Designing a minibinder against a periplasmic mercury transport protein

A phenylalanine projects from a helix, just beyond a pair of cysteines, at the site we examine on the periplasmic component of the mercuric transport protein. All structures and binding effects described here are computed predictions, and none has been measured.

The target sequence is: MKKLLILGTGLLVSGVGSSFAAEQKVTLSVPGMYCASCPFIVKGAISRLDGIVSVSADADLRQAVVVFEDTATSLDDILLATKNAGYESELLLADEE

The starting minibinder, 63 residues long, is: SLRERAERILREAREQGLPEARQNVILLEIYLDDGEDMEDEPEFFEFVEEAVEDLRERIAAQQ

Each candidate is made from, and compared with, the best design so far, which we call the template. The first template has no reliably predicted position on the target.

Following Q23H and M38Y, predicted binding is enhanced. The binder now docks. H23, in its second helix, hydrogen-bonds to target S37 and Y87 and rests against S37, C38 and I41, while binder loop residue Y38 meets target F40. Either ring could be responsible, and both are kept in the new template.

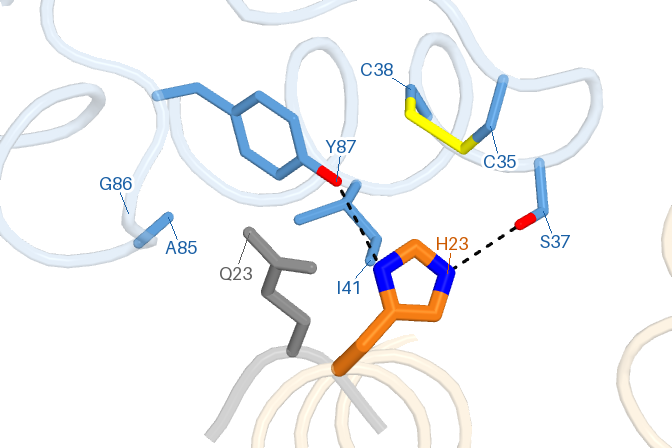
Q23H near target S37, C38, I41 and Y87, with the old side chain gray, the new one orange and target residues blue. Each close-up shows one of several predicted models, with close polar atoms joined by dashes; the description keeps to bonds found in a majority of the models.

The predicted effect of H23I with F44M is much weaker binding. The model can no longer place the binder reliably. Isoleucine cannot make histidine's hydrogen bonds, and methionine replaces a third-helix ring that lies against target F40, so both may contribute.

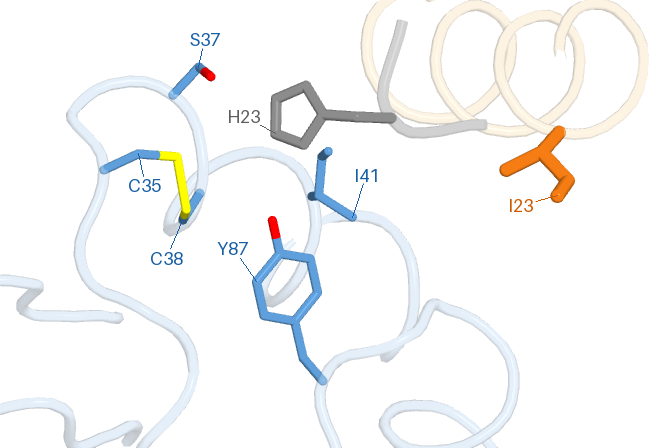
H23I near target S37, C38, I41 and Y87.

Applied to the template, E36Y with F44V is predicted to be binding-neutral. Loop position 36, previously without a lasting partner, reaches target F40 and G44, and V44 still touches that phenylalanine. Packing gained and lost elsewhere may balance out. We keep the template.

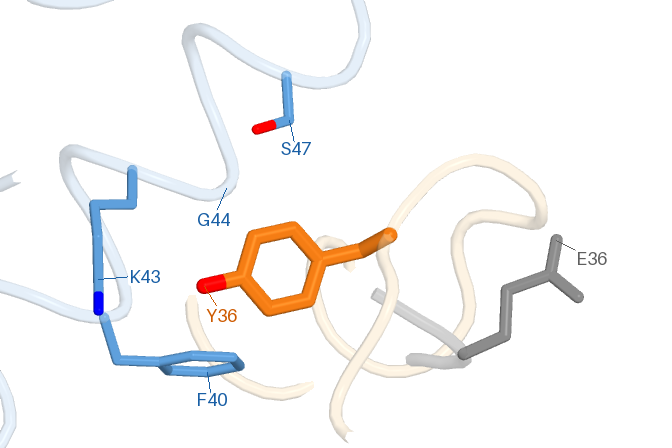
E36Y near target F40, K43, G44 and S47.

If we introduce F44V and F47W, we expect steady binding. Both third-helix positions retain their partners: target F40 for position 44, and A36, S37 and F40 for position 47. The surface apparently accepts a larger ring, but even with a new salt bridge from binder E29 to target R48, the candidate does not replace the template.

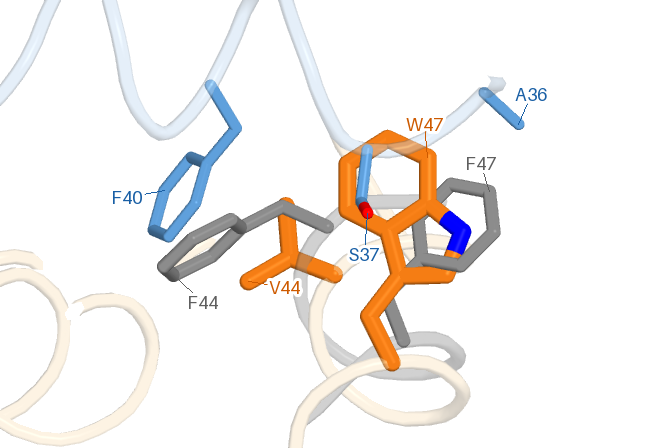
F47W and F44V near target A36, S37 and F40.

The complex bearing I26Q and D37L is predicted to be tighter than the template's. Q26, in the second helix, preserves the packing against target I41 and hydrogen-bonds to the backbone of target A85, which isoleucine only touches. In the loop, L37 lies along target K43, whereas aspartate has no stable contact. Binder Y38 also gains hydrogen bonds to the target backbone at F40 and G44. We cannot divide the credit, and both edits enter the template.

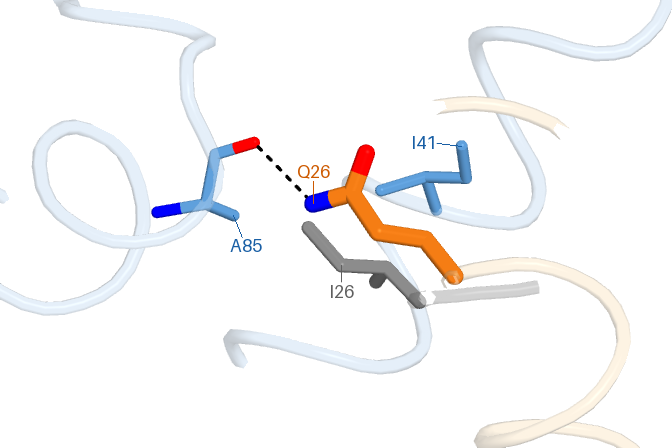
I26Q near target I41 and A85.

Following H23K and F44M, predicted binding is sharply reduced, and no dependable pose remains. A flexible, charged lysine probably cannot bridge target S37 and Y87 as histidine does, although F44M again clouds the comparison.

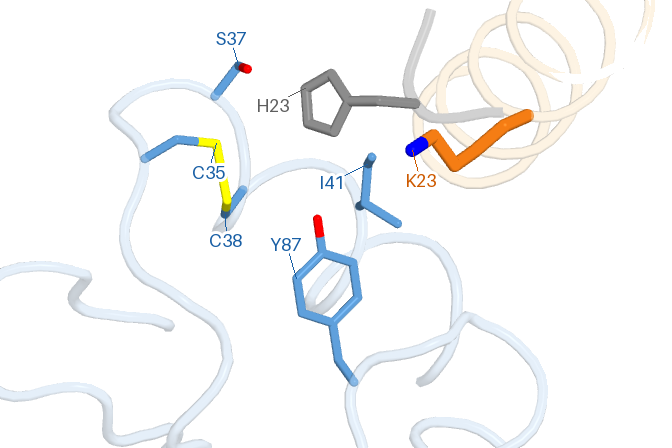
H23K near target S37, C38, I41 and Y87.

D33E is expected to make binding neither stronger nor weaker. Either acid at this second-helix position forms a salt bridge with target R48, whose flexibility presumably absorbs the extra length. D33 stays.

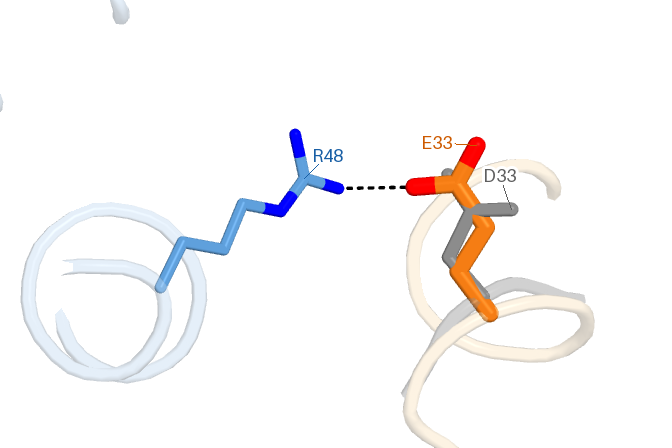
D33E near target R48.

Applied to the template, E43W with F47D strongly disfavors binding in the model. The binder's placement becomes uncertain. E43, in the third helix, only grazes target F40, whereas F47 covers target A36, S37 and F40. Putting a charge on that largely nonpolar patch is the likelier cause, though tryptophan may contribute.

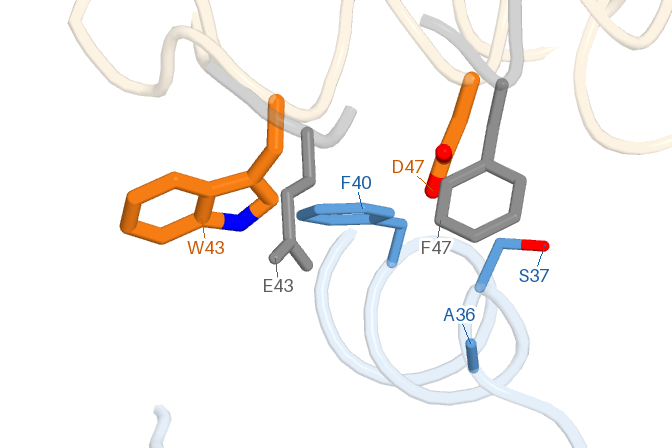
F47D and E43W near target A36, S37 and F40.

If we introduce L18P and E43D, we expect looser binding. Loop position 18 has no lasting target contact either way, D43 loses the faint touch on target F40, and binder L37 leaves target K43. These small changes do not clearly explain the result.

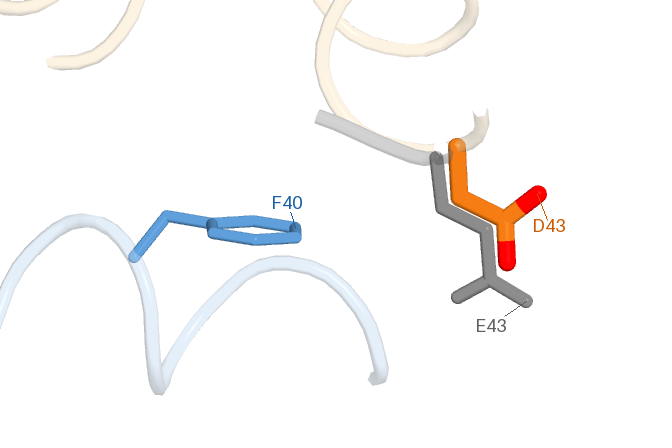
E43D near target F40.

The complex bearing F47T is expected to be far looser than the template's. This edit alone leaves the binder without a credible pose. Threonine is probably too small and polar to cover target A36, S37 and F40, a reading consistent with the tryptophan and aspartate candidates.

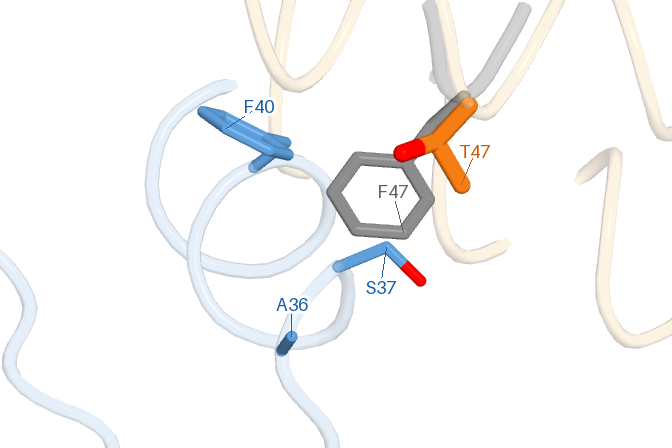
F47T near target A36, S37 and F40.

Following L27D and E41A, computed binding falls steeply, and docking becomes unreliable. In the template, second-helix L27 sits against target S37 and I41, while loop residue E41 touches target F40 and pairs with K43. Burying an acid and deleting a salt bridge could each be costly.

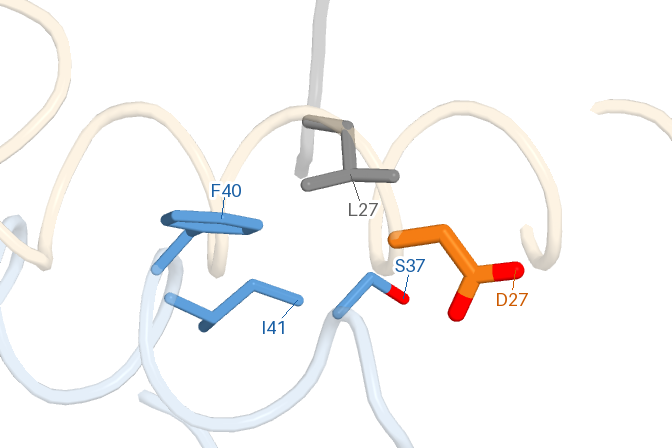
L27D near target S37, F40 and I41.

The expected effect of D34W with L37D is weaker binding. Loop position 34 trades its salt bridge with target R48 for packing on the same residue. D37 gives up leucine's contact with target K43, and binder Y38 loses both hydrogen bonds to the target backbone. The loop seems less well seated, through either edit or both.

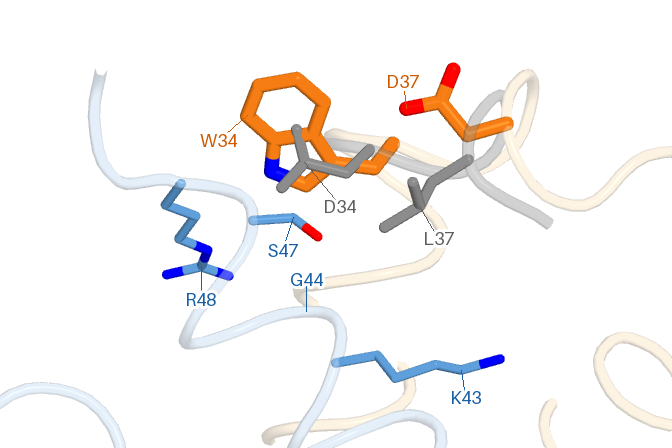
D34W and L37D near target K43, G44, S47 and R48.

Applied to the template, H23Y with D33E is predicted to disfavor binding. Y23 leans on target I41 and Y87 without histidine's hydrogen bonds, and E33 hardly reaches target R48. Binder R22 and L27 also lose their contacts with target N84 and I41, respectively. Since D33E alone is neutral, tyrosine is the likelier cause.

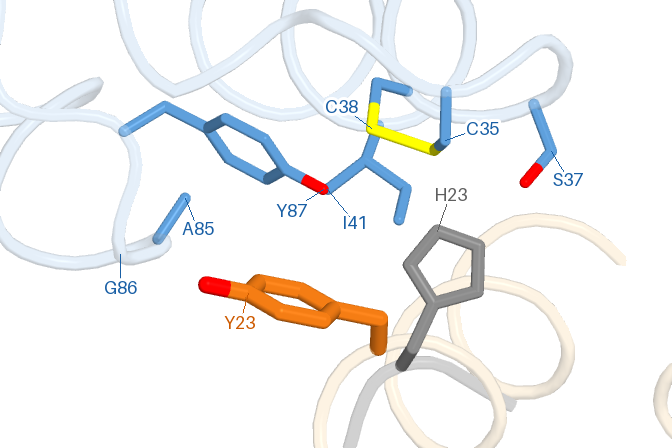
H23Y near target S37, C38, I41 and Y87.

If we introduce R22W and Y38V, we expect looser binding. Neither new residue holds a target contact. Gone are the hydrogen bond from second-helix R22 to the backbone of target N84 and the hold of Y38 on target F40 and G44. The salt bridge from binder D34 to target R48 also disappears, and new packing of binder I30 on target G44 apparently cannot compensate.

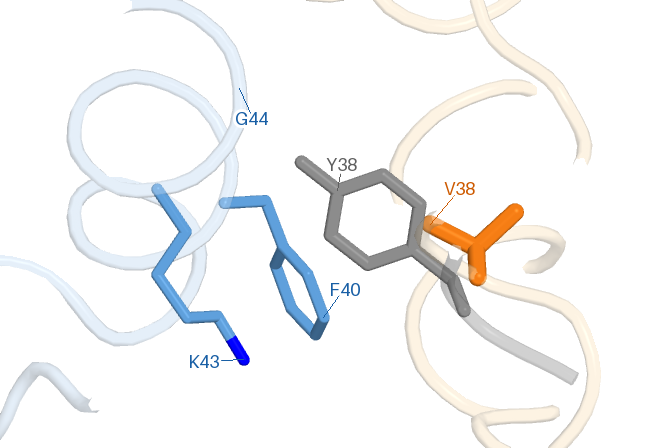
Y38V near target F40, K43 and G44.

The complex bearing D34M is predicted to be far tighter than the template's. Methionine gives up the salt bridge to target R48 and packs against both R48 and G44. Glycine leaves an open spot on the target helix, which a flexible nonpolar chain plausibly fills, while binder D33 still pairs with the arginine. M34 joins the template.

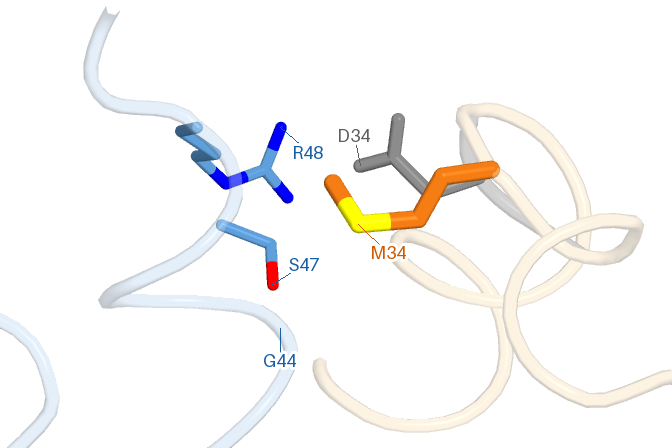
D34M near target G44, S47 and R48.

Following R22V, predicted binding is greatly reduced. Valine has no lasting target contact and cannot supply arginine's hydrogen bond to the backbone of target N84. That bond probably matters, and valine's poor fit in helices may add to the cost.

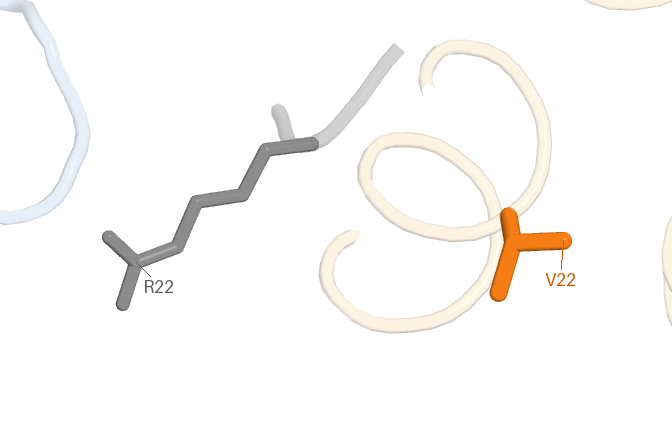
R22V, with no target residue near enough to be drawn.

The computed effect of H23L with M34N is much weaker binding. L23 retains only the contact with target I41, and N34 leaves target G44 and R48 to brush S47. Hydrogen bonds at one position and nonpolar cover at the other vanish together, so we cannot apportion the loss.

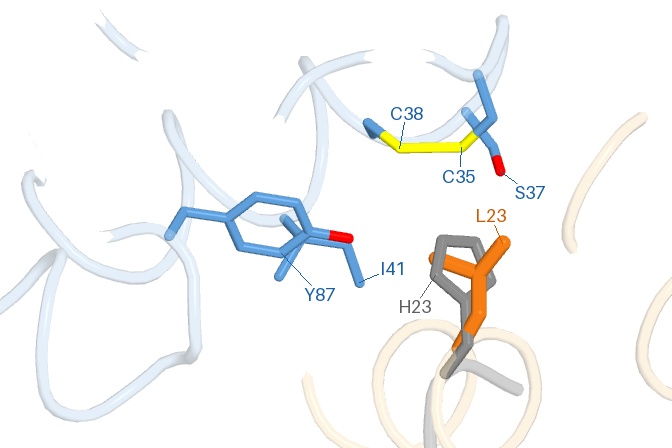
H23L near target S37, C38, I41 and Y87.

Applied to the template, Y38P strongly disfavors modelled binding. Proline loses tyrosine's packing on target F40 and K43 and its hydrogen bonds to the target backbone. Binder M34 and L37 lose their packing too, suggesting that the whole loop is displaced.

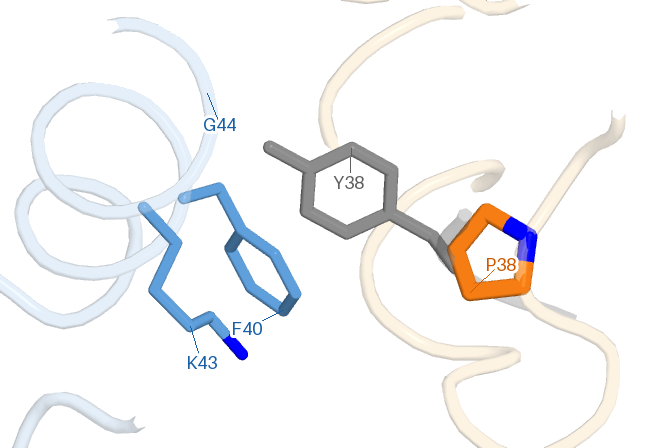
Y38P near target F40, K43 and G44.

The best design therefore carries Q23H, I26Q, D34M, D37L and M38Y. It has a confidently modelled interface and is predicted to bind far better than the start.

Its sequence is: SLRERAERILREAREQGLPEARHNVQLLEIYLDMGELYEDEPEFFEFVEEAVEDLRERIAAQQ

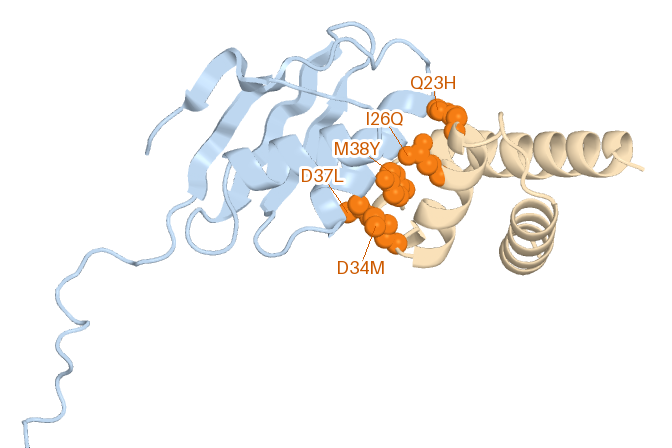
The final complex, with the target pale blue, the binder pale orange and side chains that differ from the start as orange spheres.

The predictions favor a binder that combines nonpolar cover of the target helix with well-placed hydrogen bonds. On the binder's second helix, this means histidine at 23 for target S37 and Y87, and arginine at 22 and glutamine at 26 for the target backbone at N84 and A85. Nonpolar L27 and I30 cover target I41, and either acid at 33 can pair with target R48.

In the binder's loop, they favor methionine at 34 over target G44 and R48, leucine at 37 along target K43, and tyrosine at 38 for both packing and hydrogen bonding. Binder E41, F44 and F47 complete the enclosure of target F40. Position 47 appears to need a large aromatic ring, while 44 tolerates valine in the pairs tried. The predictions argue against small polar or charged residues at 47, valine at 22 and proline at 38. On the less direct evidence of paired edits, they also discourage replacing H23 or putting an acid at 27 or 37.